Interviewer: The target is an archaeal pyridoxamine 5'-phosphate oxidase N-terminal domain-containing protein: MCRFATSSRTGEPHVVPVSYVWQEGLVYVVTDYKTRKLRNLRENPHAAILVDRPSTRPGILISGPVQLIEKGEEYRNIYNMFHKRLSWVRGDPWKEGEAPFVKMTPSFKASWGLGR

The starting binder is a 126-residue nanobody: DVQLVESGGGLVQAGGSLRVSCAASGRSLSRFAMGWFRQAPGKEREFVAAIRWRSGSTYYADSVKGRFTISRDSAKNTVYLQMNSLKPEDTAVYYCAAAMVFGDAVIEYLLANGYWGQGTQVTVSS

In silico complex, binder last:
């Protein structure tokens, strides 16, 4: 799980928990079409992700531009990556067209709190 | 879009029972969870119960376990909350929520991504 941040065209912030996959320098998220975060990304295709551990307080912040991947071979490749990496996908699969993937290309990365 | 309509709220004496219903329309619920939150005056909205639509898996707040039962009727796209052994502390507006869930964090998905009904008042008199 990570914290996924988006904002409206006018900068109104929105932060929610999402499942993610990190692969080959890219971050992938799956979400519902009818959400505030997807509406934000259509207007302002930039996002940030915070990955932290509550008990040890280290943090990794990643941000960058976003593409929505909704169908086709790229969609199926991302779905297979989720299916392989995440057990809850194997227990509760979905069909192409039911939910988009968000693909974030990191342009900024930072970390802190690694001393515990 | 999903539209949620709650019904069944009302006044009931302590120790009594009440069933509230939430009918959903607009989309297939196959990947959704549905559930109930409540809000008493001056307090934050709190989780009560949820059910995954496809699997039927249920989730309960500790304060209601053993007294409340969530169930679903797939033919009517309706979720029910049976509330038994009601206490004055159960007095609140009960809100129905529904969200597509992508992971194990059902309550977080309902809160962060949920469609919400307008609520139904439940009042438990002493």
């Amino acid at each position: 799980m990570c914290r996924f941040a988006t904002s409206s065209r006018t900068g109104e912030p929105h932060v929610v928990p999402v499942s993610y996959v990190w692969q080959e320098g890219l971050v992938y998220v799956v979400t519902d079409y009818k959400t505030r975060k997807l509406r934000n990304l259509r207007e302002n295709p930039h996002a940030a992700i915070l990955v932290d551990r509550p008990s040890t307080r280290p943090g990794i912040l990643i941000s960058g531009p976003v593409q929505l991947i909704e169908k086709g071979e790229e969609y199926r490749n991302i779905y297979n990556m989720f299916h392989k990496r995440l057990s809850w996908v194997r227990g509760d699969p979905w069909k192409e067209g039911e939910a988009p993937f968000v693909k974030m290309t990191p342009s900024f990365k930072a970390s802190w709190g690694l001393g515990r | 879009d999903v539209q949620l309509v709650e019904s069944g709220g009302g006044l009931v004496q302590a120790g009594g029972s009440l069933r509230v219903s939430c009918a959903a329309s607009g989309r297939s619920l196959s990947r959704f969870a549905m559930g109930w939150f409540r809000q008493a005056p001056g307090k934050e909205r709190e989780f009560v119960a949820a059910i995954r639509w496809r699997s039927g898996s249920t989730y309960y707040a500790d304060s209601v376990k053993g007294r409340f039962t969530i169930s679903r009727d797939s033919a009517k796209n309706t979720v029910y909350l049976q509330m038994n052994s009601l206490k004055p502390e159960d007095t609140a507006v009960y809100y129905c929520a529904a969200a597509m869930v992508f992971g194990d964090a059902v309550i977080e998905y309902l809160l962060a991504n949920g469609y919400w009904g307008q609520g139904t008042q439940v009042t438990v008199s002493s």

Where do they meet?

Designer: At target strands carrying V16, P17 and V30, helical K37 and W88, and loops bearing acidic D32 and D92 and aromatic W94. The binder's CDR3 sets F102 among these residues, while CDR1 and CDR2 arginines pair with the aspartates. Numbering is sequential along each chain, not by an antibody scheme. All structures and binding outcomes here are computed, not measured.

Interviewer: How does the first round, S30Y, F102Y and G103F, compare with the start?

Designer: It probably underperforms, so the start remains the current lead. Binder F102 normally nestles against target V30, T31, D32, W88, W94 and A99, while S30 and G103 only graze the surface. The variant has no reliable pose. Crowding in CDR3 is plausible, but no single substitution can be blamed.

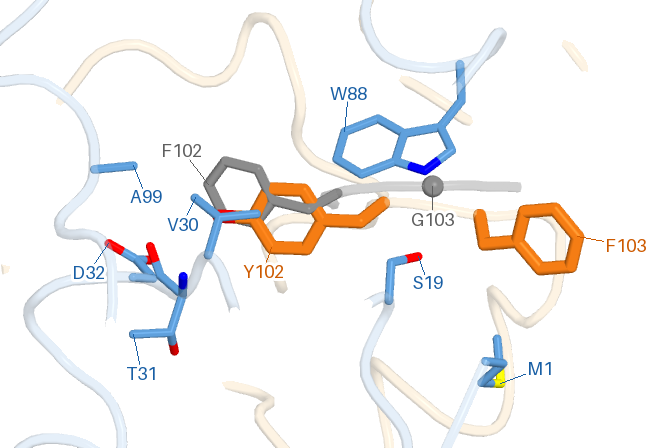
F102Y and G103F near target S19, V30 and W88, with old side chains gray, new ones orange and target residues blue. The close-ups each come from a single predicted structure, whose polar contacts are dashed; the discussion ignores those that don't recur across predictions.

Interviewer: What does M100W do to the bound state?

Designer: It is predicted to stabilise it, and this becomes the current lead. Methionine at this CDR3 position rests only on target D32, whereas tryptophan also reaches W94, E98 and A99. Binder R31 gains a salt bridge to target E98, though R31 and R52 each lose a polar link to target D92. The broad ring's extra packing probably outweighs those losses.

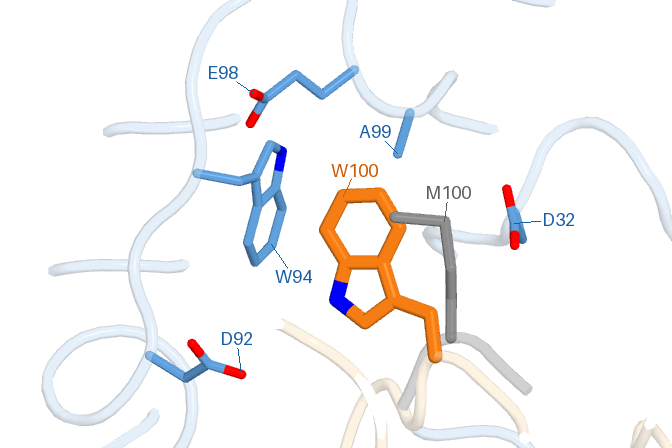
M100W with target D32, W94, E98 and A99.

Interviewer: Would S28N help or hurt?

Designer: Neither, really, in the prediction, so it is not kept. Neither side chain at this CDR1 position holds a lasting contact with the target. Small shifts elsewhere, including a salt bridge from binder D1 to target K34, bring no net benefit.

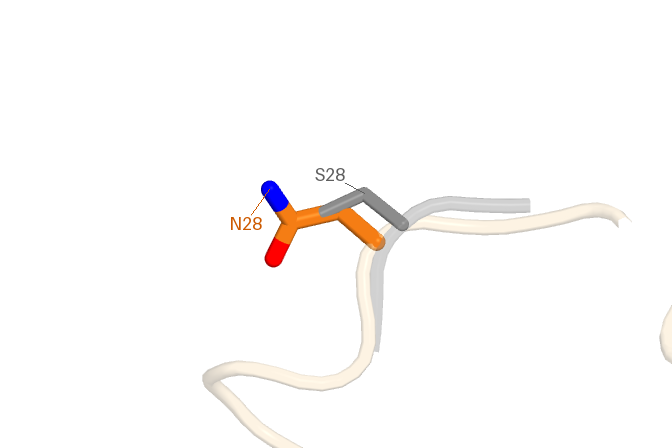
S28N, with no target residue close enough to draw.

Interviewer: Would A112G leave binding unaffected?

Designer: No, predicted binding rises, and glycine joins the current lead. The contacts don't explain it: this CDR3 alanine sits against target V16 and P17, glycine hardly reaches them, and binder W100 loses its contact with target D32. Extra backbone freedom may let the loop settle, but that is a guess.

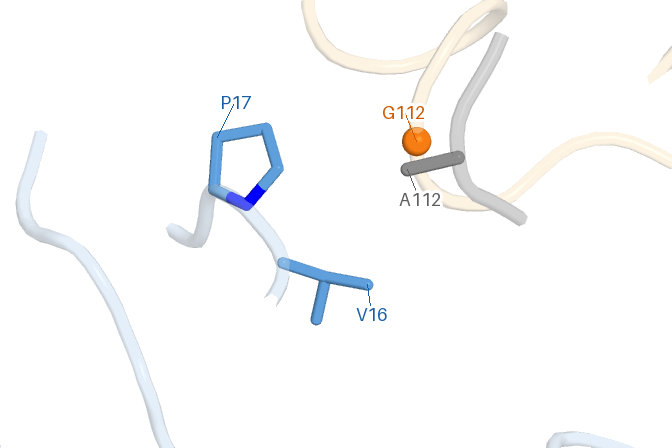
A112G beside target V16 and P17.

Interviewer: Is W100K tolerated without loss of affinity?

Designer: No, modelled affinity falls, so tryptophan stays. Lysine forms a salt bridge with target D32 and a hydrogen bond to the E98 backbone, but gives up the ring's packing against W94, E98 and A99. Binder R31 also loses its salt bridge. Broad surface coverage seems worth more here than a matching charge.

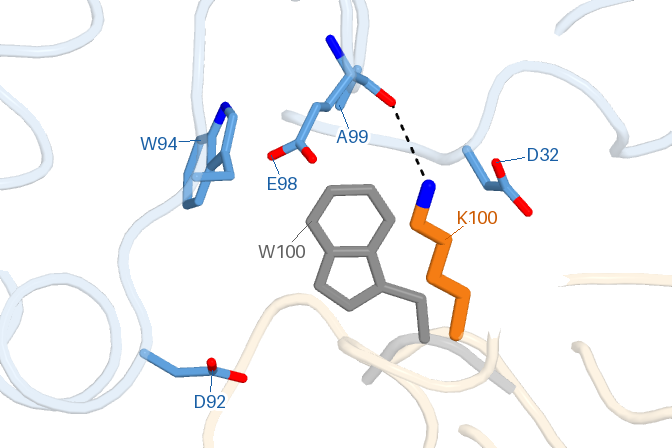
W100K among target D32, W94, E98 and A99.

Interviewer: Would W100V with G103W make the binder better?

Designer: Probably not; it looks far worse and is dropped. No dependable pose emerges. Valine is presumably too short to span target W94, E98 and A99, and tryptophan may not fit where glycine skims S19 and W88. This round cannot separate those effects.

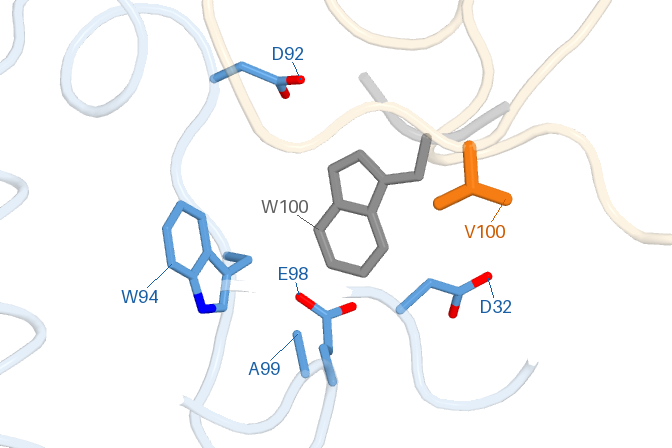
W100V with target D32, W94, E98 and A99.

Interviewer: How do D104P and N113D together compare with the current lead?

Designer: They probably match it, and neither is kept. In CDR3, proline at 104 only brushes target W88, as aspartate does. Binder N113 lies against target V16 and hydrogen-bonds to K37 and the P17 backbone. Aspartate instead contacts target T35 and forms a salt bridge with K37. With some shifts elsewhere, the trade appears even.

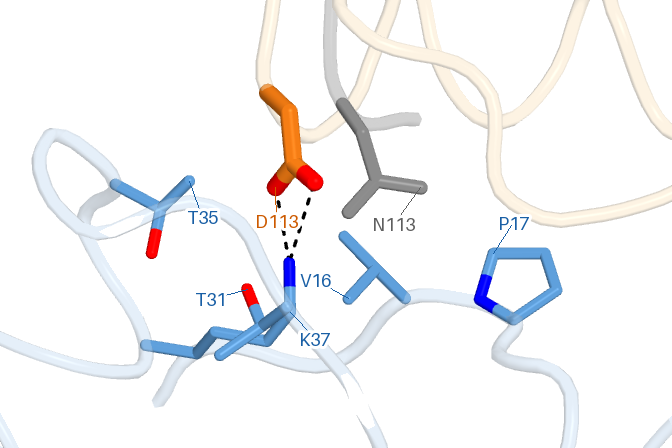
N113D near target V16, P17, T35 and K37.

Interviewer: How do S28N, R31H and D104L affect the bound state?

Designer: They are predicted to stabilise it, and all three enter the current lead. Binder N28 still has no lasting contact. In CDR1, H31 keeps arginine's packing against target D92 and W94, exchanging links to P93 and E98 for a hydrogen bond to D92. Binder L104 now rests on target W88, a natural pairing of a nonpolar chain with an aromatic ring. Either new contact could contribute, but neither is isolated.

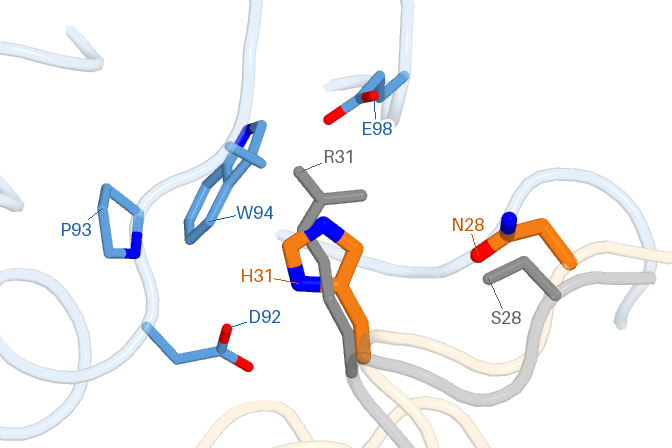
R31H and S28N, with target D92, P93, W94 and E98.

Interviewer: Would R27Y, F32I and R54Y help or hurt?

Designer: Hurt, and badly, by the prediction, so they are discarded. Binder R27 in CDR1 and R54 in CDR2 form salt bridges with target D32 and D92 respectively, while binder F32 just grazes target D32. None of the replacements keeps a steady contact. Losing both positive partners for these acidic loops is the likely cost, though F32I could also alter CDR1's shape.

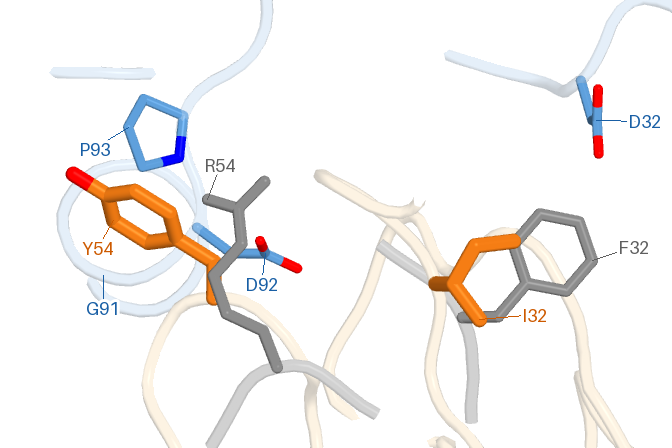
R54Y and F32I, with target D32, D92 and P93.

Interviewer: Would F102Y with Y115P leave binding unaffected?

Designer: No, expected binding drops sharply, and the current lead stands. The variant cannot be placed with confidence. Tyrosine adds a hydroxyl to the closely surrounded ring at binder position 102. Proline removes the CDR3 tyrosine that lies against target K34 and bonds to its backbone, and it may bend the loop too. Both rounds with F102Y so far fare poorly, but neither tests it alone.

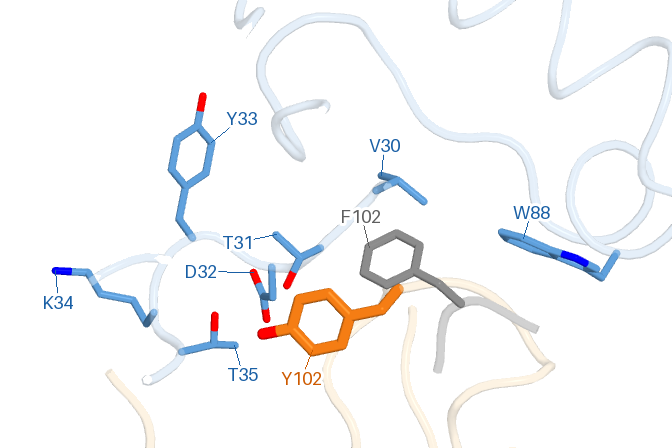
F102Y laid onto the earlier design's pose, near target V30, T31, D32 and W88.

Interviewer: Are G103S and Y115S tolerated without loss of affinity?

Designer: Yes, predicted affinity even improves, and both join the current lead. Binder S103 hydrogen-bonds to target S19, which glycine only skims, while binder S115 gives up the contacts with target K34. A small polar group at 103 may fit where large rings do not, although the credit belongs to the pair.

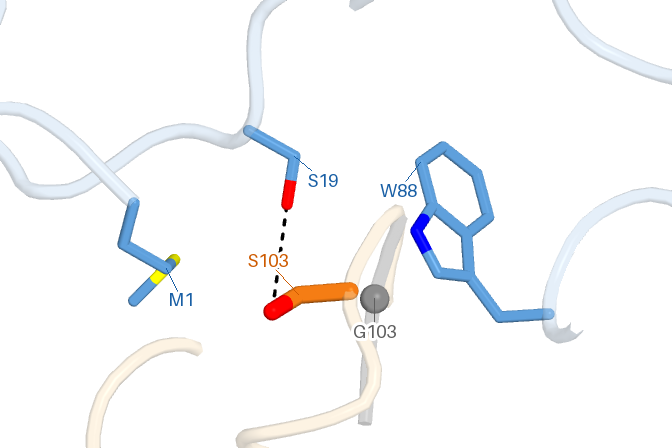
G103S with target M1, S19 and W88.

Interviewer: Would N113D alone now make the binder better?

Designer: Probably not; it looks far worse, with no trustworthy pose, so asparagine stays. Its amide can donate a hydrogen bond to the target's P17 backbone, which aspartate's side chain cannot. Yet the same substitution looks neutral alongside D104P in an earlier lead. Its cost apparently depends on the surrounding binder sequence, in a way the contacts don't reveal.

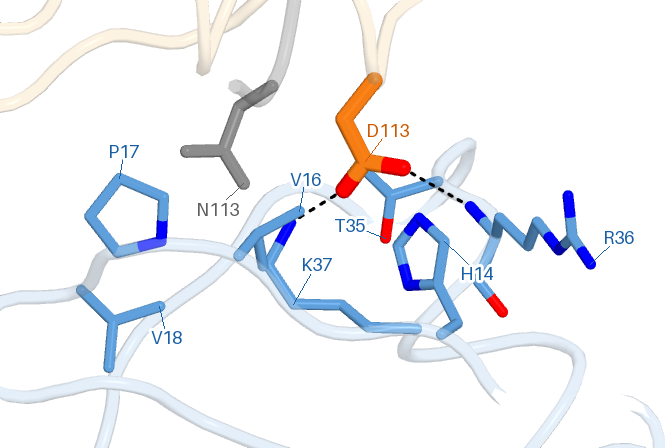
N113D among target V16, P17, T35 and K37.

Interviewer: How does Y109I compare with the current lead?

Designer: It probably underperforms by a wide margin and is not kept. This CDR3 tyrosine leans on target V18. Isoleucine touches P17 instead, and neighbouring binder E108 loses its salt bridge to target R3. The longer aromatic side chain may hold this stretch of loop in position along the target's strands.

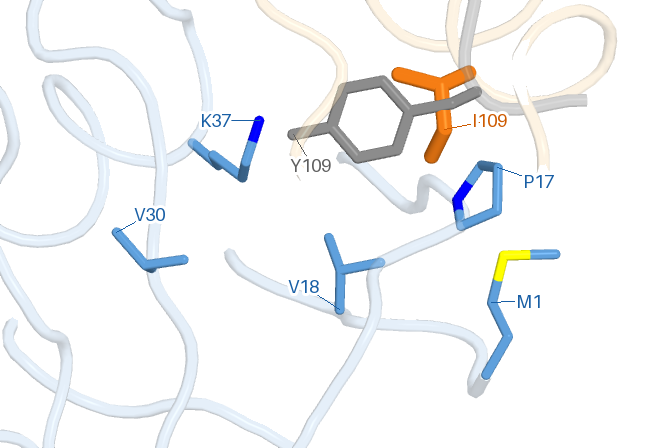
Y109I near target M1, P17 and V18.

Interviewer: What is the impact of L104R on the bound state?

Designer: It is predicted to be strongly destabilised, so leucine remains. Leucine lies against target W88, while the arginine variant has no convincing pose. Aspartate and proline both permit a complex in earlier designs, so lost packing alone seems insufficient. Arginine's length or positive charge may be the difficulty.

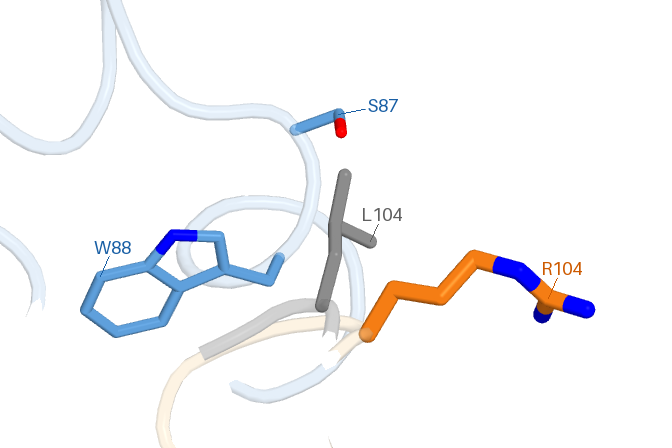
L104R laid onto the earlier design's pose, beside target S87 and W88.

Interviewer: Would N113V help or hurt?

Designer: Hurt, greatly, in the model, so it is set aside. Valine only brushes target V16 and K37, without asparagine's hydrogen bonds to P17 and K37. Binder S103 also loses its bond to target S19. Similar size is apparently no substitute for a polar group here.

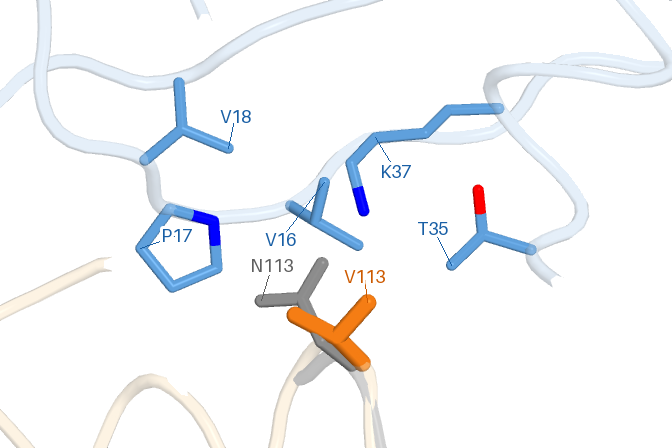
N113V with target V16, P17 and K37.

Interviewer: Which design is best overall?

Designer: The one carrying S28N, R31H, M100W, G103S, D104L, A112G and Y115S. It is predicted to bind far better than the start, with a confidently modelled interface.

Its sequence is: DVQLVESGGGLVQAGGSLRVSCAASGRNLSHFAMGWFRQAPGKEREFVAAIRWRSGSTYYADSVKGRFTISRDSAKNTVYLQMNSLKPEDTAVYYCAAAWVFSLAVIEYLLGNGSWGQGTQVTVSS

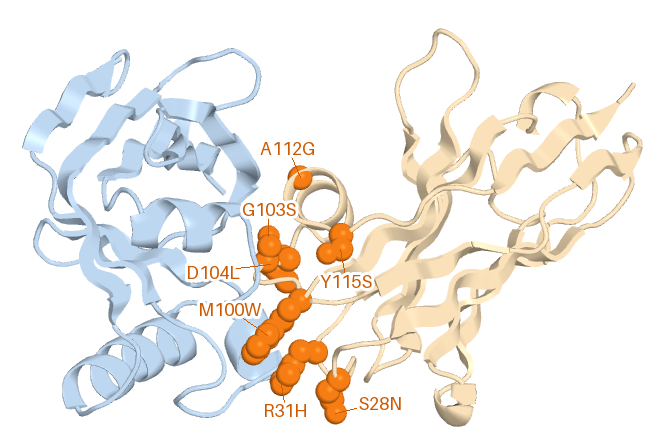
The whole final complex, with the target pale blue, the binder pale orange and side chains that differ from the start as orange spheres.

Interviewer: What does this target want from a binder?

Designer: The predictions favor a CDR3 built on aromatic and nonpolar packing. Binder W100 covers target W94, E98 and A99, binder F102 sits among target V30, W88 and W94, and binder L104 and Y109 meet target W88 and V18 respectively. Glycine is preferred to alanine at binder position 112.

Around that core they favor well-placed polar groups: binder N113 for target P17 and K37, binder E108 for target R3, and binder R27 and R54 for target D32 and D92. Binder S103 and H31 add hydrogen bonds, though support for them, as for the arginines, comes from combined substitutions.

They disfavor lysine at binder position 100, arginine at 104, isoleucine at 109 and valine at 113, where aspartate is also risky. With less certainty, they argue against large rings at 103, a hydroxyl on the ring at 102, and removing the arginines that pair with the target's aspartates from positions 27 and 54.